# Fitting a helical minibinder to a cyclic nucleotide-binding domain

The surface this binder covers is a stretch of helices near the target's C-terminus, together with neighbouring loops and the edge of a sheet. The target is a cyclic nucleotide-binding domain-containing protein from Actinomycetes, and the sequence shown may be just one domain of it.

Target sequence: MPTLTTLTDFPVFGDLTREQLMLLDATARDVRHRAGELLFTEGAPAWGCWLITSGEVELETGAPGGGRLVIDTLGPGDVLGWSWLVAPHHWHHTAKARTDVTAVLLDTDRLKNFAATDPGLGYAVTKALFGVLLSRLQATRARLAGGA

The binder has 78 residues and lays two helices across that surface.

Starting binder: MKKIEKIKKELIKEIKKVVKIMDKMEEAFEKIFDNFVFDEGEGYKIVLKFIEVAVKLKEFLTDLIVFLRMLKKEEKKN

This is the structural model for those sequences.
């Protein structure tokens, strides 16, 4: 399955030009994670951004007294991995595949390099990702309003 | 027991304030980009700053939710 076609299936990138999509595609590859696999670990350098196409990923953090606490679950259409955008650029949580997962993985070091020489690409991609982030925050708001 | 319930109420109140701040950020983002034209370099800088703030607020909200879950767990032990 061509990566460019997969990128156009994400509505978040609907406003990117064809040239911007081709540059974004150059940072991208298809990946698969088996159930139970860690995609990234809290504290490690943040180097990637996953656009989930199938399956579910759980975000988790250490709980007081040991063990893990699942703080969010992401599925198809969701964007995983935001810490590469924010200093100190280390993962704030651990991501673990709950099921088999397929995704498009963006190499965020390469994306940052492209954005340094093409601010238009940087602007278009980050603006799209910000919209996704805001949607996740609104979903969290709705959940809390119902659970108070 | 009443002390835990009071802390839970205050925590829920603060969580709702954080969510409202996030709504206002979305409104500000839309107004800035609807009402002003930036060259792409300046637009990129502005979006990065909004993302930085949004990610930090999301992390703060997550910490509050974890704390609330801890309080509910302690309440059930009684």
């Amino acid at each position: 399955m061509p990566t460019l076609t997969t990128l156009t299936d994400f509505p978040v990138f609907g406003d990117l030009t064809r040239e911007q999509l081709m540059l974004l595609d150059a940072t991208a590859r298809d990946v698969r994670h088996r159930a139970g696999e860690l995609l990234f670990t809290e504290g490690a350098p943040a180097w990637g951004c996953w656009l989930i196409t199938s399956g579910e990923v759980e975000l988790e953090t250490g709980a007081p007294g040991g063990g893990r606490l699942v703080i969010d679950t992401l599925g198809p259409g969701d964007v995983l991995g935001w810490s590469w955008l924010v200093a100190p650029h280390h993962w704030h949580h651990t991501a673990k595949a709950r099921t088999d997962v397929t995704a498009v993985l963006l190499d965020t070091d390469r994306l940052k390099n492209f954005a340094a020489t093409d601010p238009g690409l940087g602007y278009a991609v980050t603006k799209a990702l910000f919209g996704v982030l805001l949607s996740r925050l609104q979903a969290t708001r709705a959940r809390l309003a119902g659970g108070a | 027991m009443k002390k835990i319930e009071k802390i839970k109420k205050e925590l829920i109140k603060e969580i709702k304030k954080v969510v409202k701040i996030m709504d206002k950020m979305e409104e500000a983002f839309e107004k800035i980009f609807d009402n002003f034209v930036f060259d792409e370099g300046e637009g990129y800088k502005i979006v990065l700053k909004f993302i930085e703030v949004a990610v930090k607020l999301k992390e703060f909200l997550t910490d509050l939710i974890v704390f609330l879950r801890m309080l509910k767990k302690e309440e059930k032990k009684n």

All structures and outcomes here are computed, and none has been measured. Each design makes one or two swaps in the incumbent, the best design so far, and is compared with it. Swaps always refer to binder residues.

## The middle of the second helix

What does F50H do to the starting binder? It comes out behind in the prediction. The original phenylalanine, on the second helix, rests against the target's F130. With histidine, the binder has no reliable pose, so there are no new contacts to inspect. A smaller, more polar ring is plausibly a poor partner for that hydrophobic side chain.

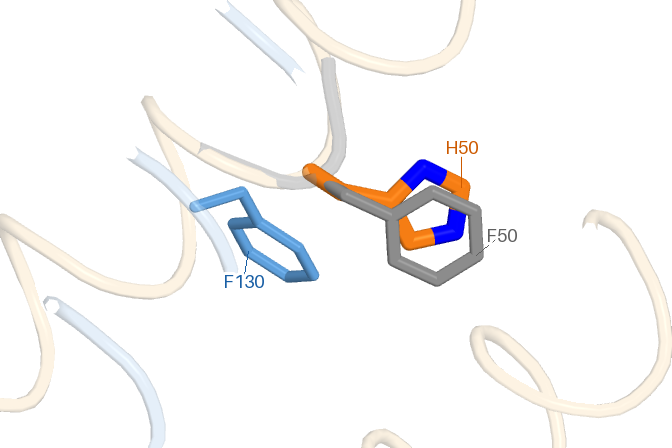
F50H beside the target's F130, with the old side chain in gray, the new one in orange and target residues in blue. The close-ups each come from a single predicted structure, whose polar contacts are dashed; the text goes by what most predictions agree on, which may be fewer bonds.

How does E59F fare? This design comes out far ahead in the prediction and becomes the incumbent. The glutamate lay against H92 in a target loop and hydrogen-bonded to it. Phenylalanine gives up the bond, stays against H92 and also reaches the target's S83. Nearby, the binder's I51, V55 and K58 pick up the target's L129, W82 and L133, respectively. The ring seems to seat this whole stretch of helix more snugly, which would more than repay a lost hydrogen bond.

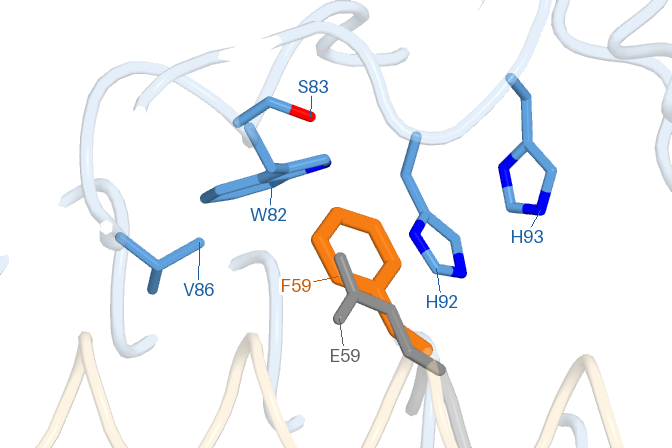
E59F among the target's W82, S83, V86, H92 and H93.

What follows from E40Q+F59L? The prediction puts the pair far behind. In the incumbent, E40 touches the target's G120 from the start of the second helix, while F59 covers S83 and H92. After the swaps, the binder cannot be placed with confidence. Leucine is hydrophobic but lacks a flat ring, and glutamine removes a charge. Either could matter, and this design cannot separate them.

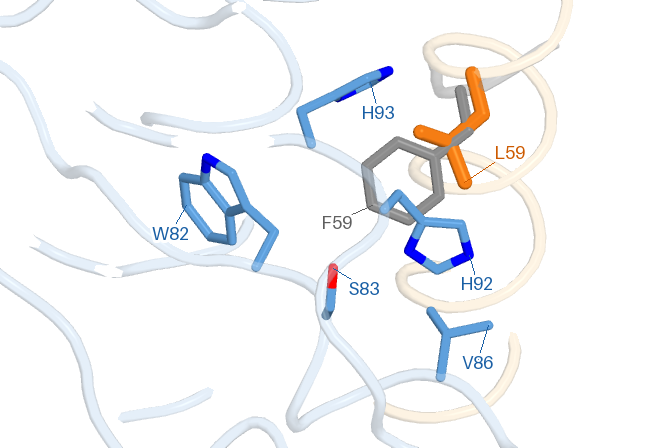
F59L with the target's W82, S83, V86, H92 and H93.

Where does A54L leave the binder? It lands behind the incumbent in the prediction. Alanine sits against the target's F130 and L133, and leucine extends to L134 and L137 as well. Other contacts shift: the binder's E30 gains L134 and its F33 trades Y123 for F130, while its M22 loses L137 and its V47 loses K127. The larger side chain may be displacing its neighbours in an already filled space.

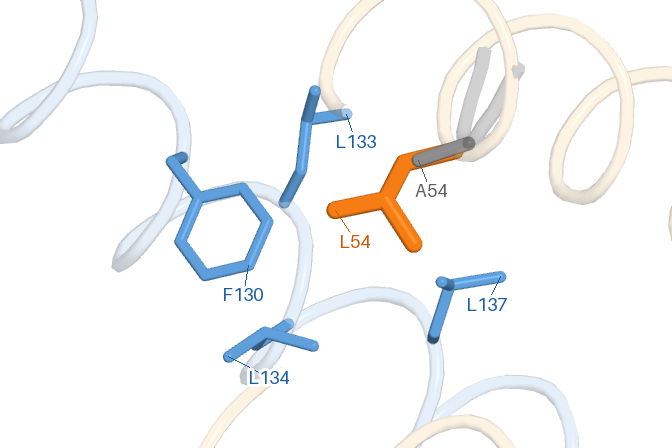
A54L facing the target's F130, L133, L134 and L137.

And F50M? It too comes out behind in the prediction. Methionine still meets the target's F130, and the binder's F33 and F38 gain K127 and Y123. However, the binder's K58 moves from L133 to R136, and its E26 loses a hydrogen bond to Q138. Hydrophobicity alone appears insufficient here, perhaps because a flexible chain supports F130 less well than a rigid ring.

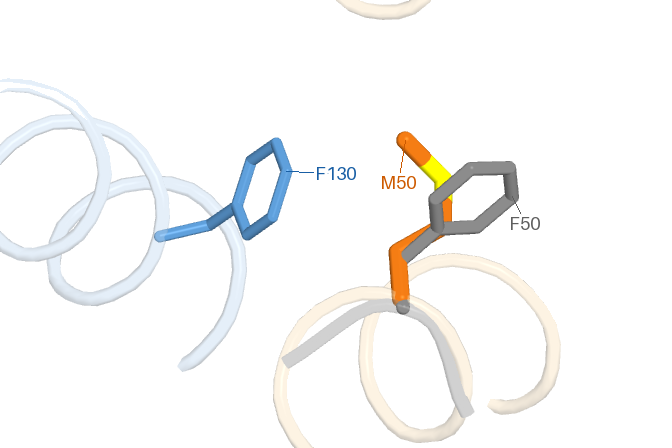
F50M next to the target's F130.

## Along the second helix and across to the first

What is the effect of T62D? The design comes out ahead in the prediction and takes over as the incumbent. Threonine touched the target's I71, on a strand, and H93, in a loop. Aspartate keeps both and adds a hydrogen bond to H93, a natural pairing of carboxylate and histidine. That bond is the likeliest source of the gain. Farther off, the binder's F29 gains K127, while its E26 loses the bond to Q138 and its Y44 loses T126.

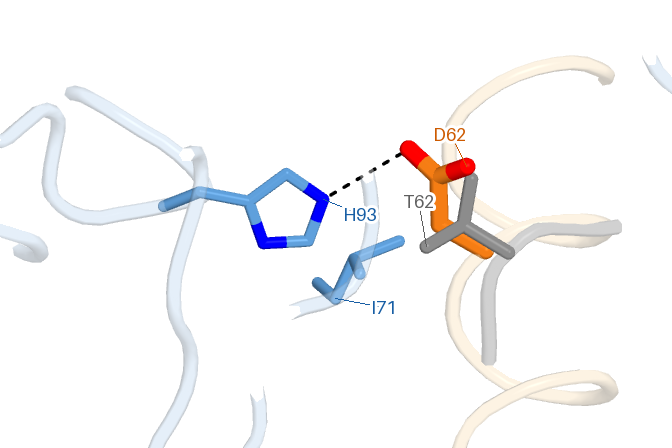
T62D alongside the target's I71 and H93.

How does G43A compare? In the prediction it comes out ahead, so it is carried forward. Glycine, early in the second helix, hardly reached the target's Y123, whereas alanine's methyl group settles against it. Alanine also favors a helix more than glycine does, so both packing and backbone stability may contribute.

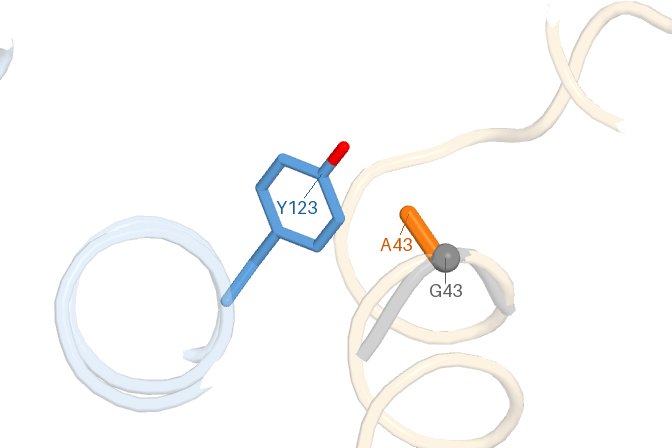
G43A beside the target's Y123.

What about K16F? The prediction has it about level, and the incumbent stays. This lysine on the first helix had no lasting contact with the target. Phenylalanine reaches R141 and A145 near the target's C-terminus, but covering more of this edge brings no evident benefit.

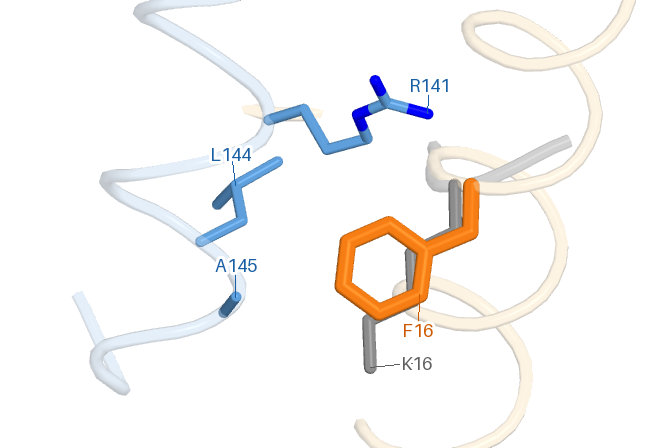
K16F near the target's R141, L144 and A145.

What happens with F59S? It falls behind in the prediction. The incumbent's ring lies against the target's W82, S83 and H92, while serine only grazes H92. The binder's K58 also loses W82, though its V66 gains L69. This single swap supports the inference that position 59 needs a broad side chain to cover the loop.

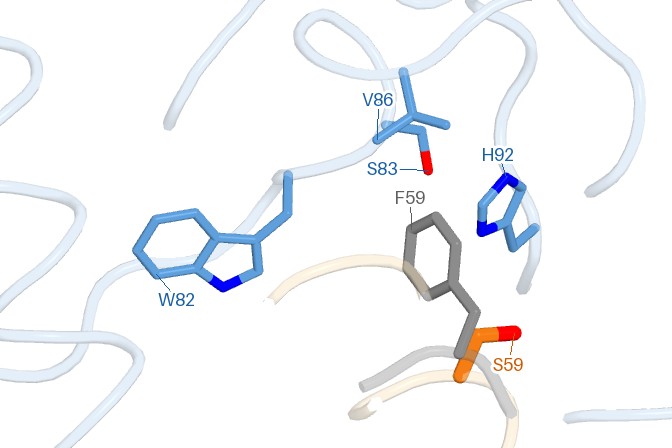
F59S with the target's W82, S83, V86 and H92.

How does L48F turn out? It comes out even in the prediction and is not kept. Leucine, on the second helix, just brushed the target's T126. Phenylalanine instead leans on L85, while the binder's Y44 loses P119. The gain and the loss may simply offset each other.

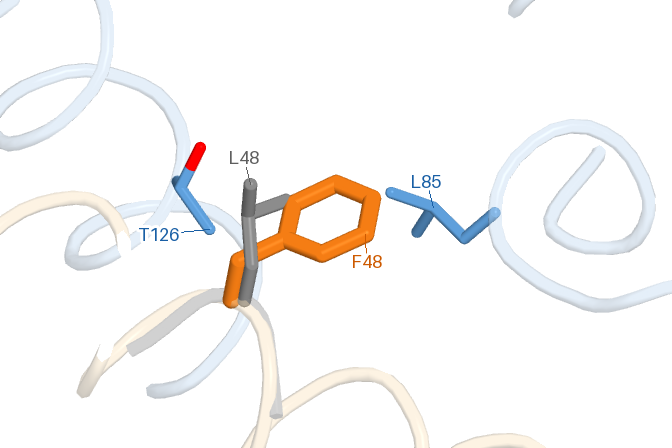
L48F near the target's L85 and T126.

## Around the target's Y123 to R141

What comes of E26S+A54L? Together they come out behind in the prediction. Serine, on the first helix, keeps the glutamate's contact with the target's L134, and leucine again adds L134 and L137 to alanine's F130 and L133. The binder's R69 also moves clear of the similarly charged R143 on the target, which ought to help. The contacts therefore do not explain the setback, although A54L trailed on its own too.

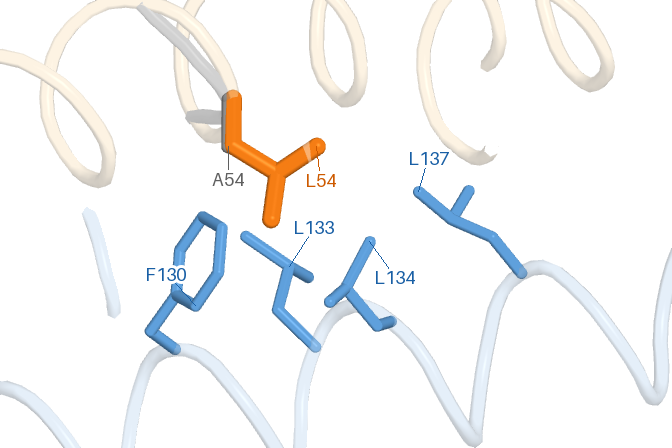
A54L, made together with E26S, facing the target's F130, L133, L134 and L137.

Where does M25I stand? It is roughly tied in the prediction, leaving the incumbent in place. Methionine had no consistent contact from this spot on the first helix, and isoleucine reaches the target's F130. With the binder's F50 and A54 already there, another hydrophobic neighbour may add little.

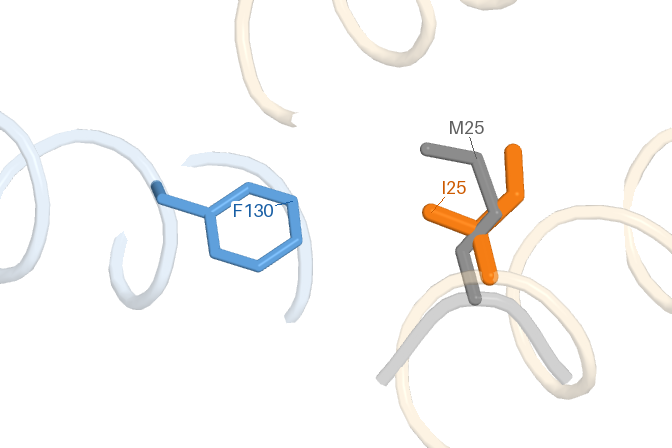
M25I beside the target's F130.

What does M22A+V47A do? This pair comes out ahead in the prediction and is the new incumbent. On the first helix, position 22 keeps the target's L137 but lets go of L134. On the second, position 47 keeps Y123 and T126 but lets go of K127. Meanwhile, the binder's M25 comes to rest on F130. Smaller side chains may let the helices settle closer, and alanine suits a helix better than valine, but neither swap can be credited alone.

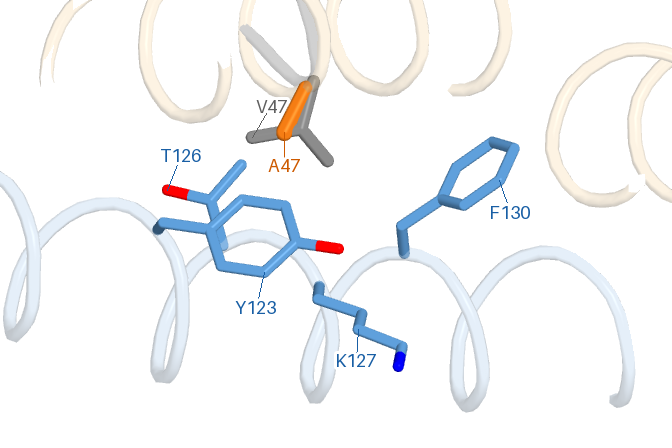
V47A, made together with M22A, among the target's Y123, T126, K127 and F130.

How does K16F+A54L fare? The prediction places it neither ahead nor behind, so neither swap is kept. Phenylalanine touches the target's R141 and L144, where lysine had no stable partner. Leucine once more spreads from F130 and L133 to L134 and L137, while the binder's M25 loses F130. The trimmed incumbent may have more room for leucine, or K16F may compensate for it. No design containing A54L has moved ahead.

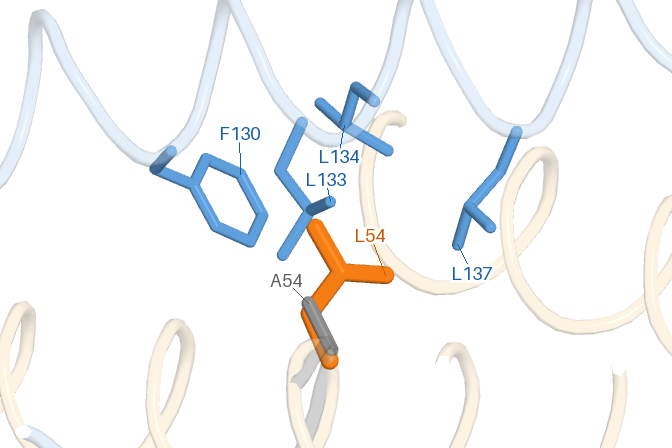
A54L, made together with K16F, facing the target's F130, L133, L134 and L137.

What is the result of F50Y? It comes out far behind in the prediction. Tyrosine lies against the target's F130 just as phenylalanine did, and the only loss is the hydrogen bond from the binder's E26 to Q138, which the incumbent had regained. That hardly explains so large a drop. The hydroxyl may be buried without a partner or simply lack room. Taken with histidine and methionine, this suggests a site sensitive to both shape and polarity.

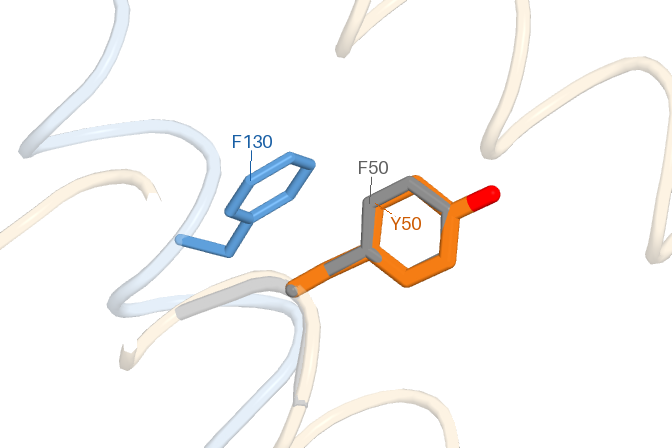
F50Y next to the target's F130.

And how does F33W compare? The design is behind in the prediction. Tryptophan, on the first helix, keeps phenylalanine's contact with the target's Y123. Toward the other end of the interface, the binder's D62 loses its hydrogen bond to H93, while its D63 bonds to H92 and its R69 touches the target's L69. The bulkier ring may shift the whole binder slightly, disturbing distant contacts.

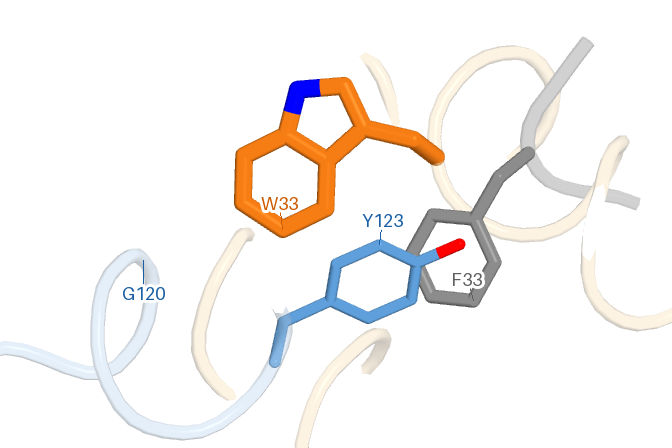
F33W near the target's G120 and Y123, with the old binder laid onto the new pose.

## The interface as a whole

The best design carries M22A+G43A+V47A+E59F+T62D. It comes out far ahead of the starting binder in the prediction, with a confidently modelled interface.

Final binder: MKKIEKIKKELIKEIKKVVKIADKMEEAFEKIFDNFVFDEGEAYKIALKFIEVAVKLKFFLDDLIVFLRMLKKEEKKN

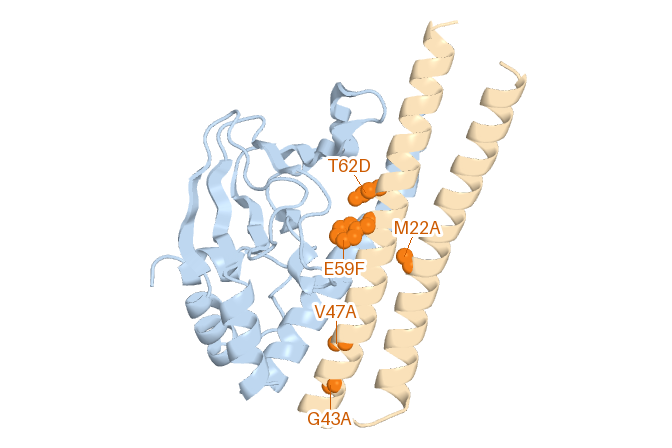
The whole final complex, with the target in pale blue, the binder in pale orange and the side chains that differ from the start as orange spheres.

The predictions favor a closely fitted hydrophobic core along the target's helix from Y123 to L137. Binder position 50 does best with phenylalanine against F130, and position 33 prefers phenylalanine to tryptophan against Y123. Small side chains suit the positions around them: alanine at 43 and 54, and at 22 and 47 as a pair. The binder's F29, Y44, I51 and V55 also pack into the modelled interface, though they were never varied.

At the target's histidine loop, the predictions favor an aromatic ring at binder position 59 over S83 and H92, and aspartate at 62 to hydrogen-bond with H93. On the first helix, the binder's D23 forms a salt bridge with R141 and joins E26 in hydrogen-bonding to Q138.

The choices to avoid, by these predictions, are histidine, methionine or tyrosine at 50, serine or glutamate at 59, and extra bulk at 33 or 54. New hydrophobic contacts from positions 16, 25 and 48 bring no predicted gain. This target appears to reward side chains that fit the space available more than those that merely touch more of it.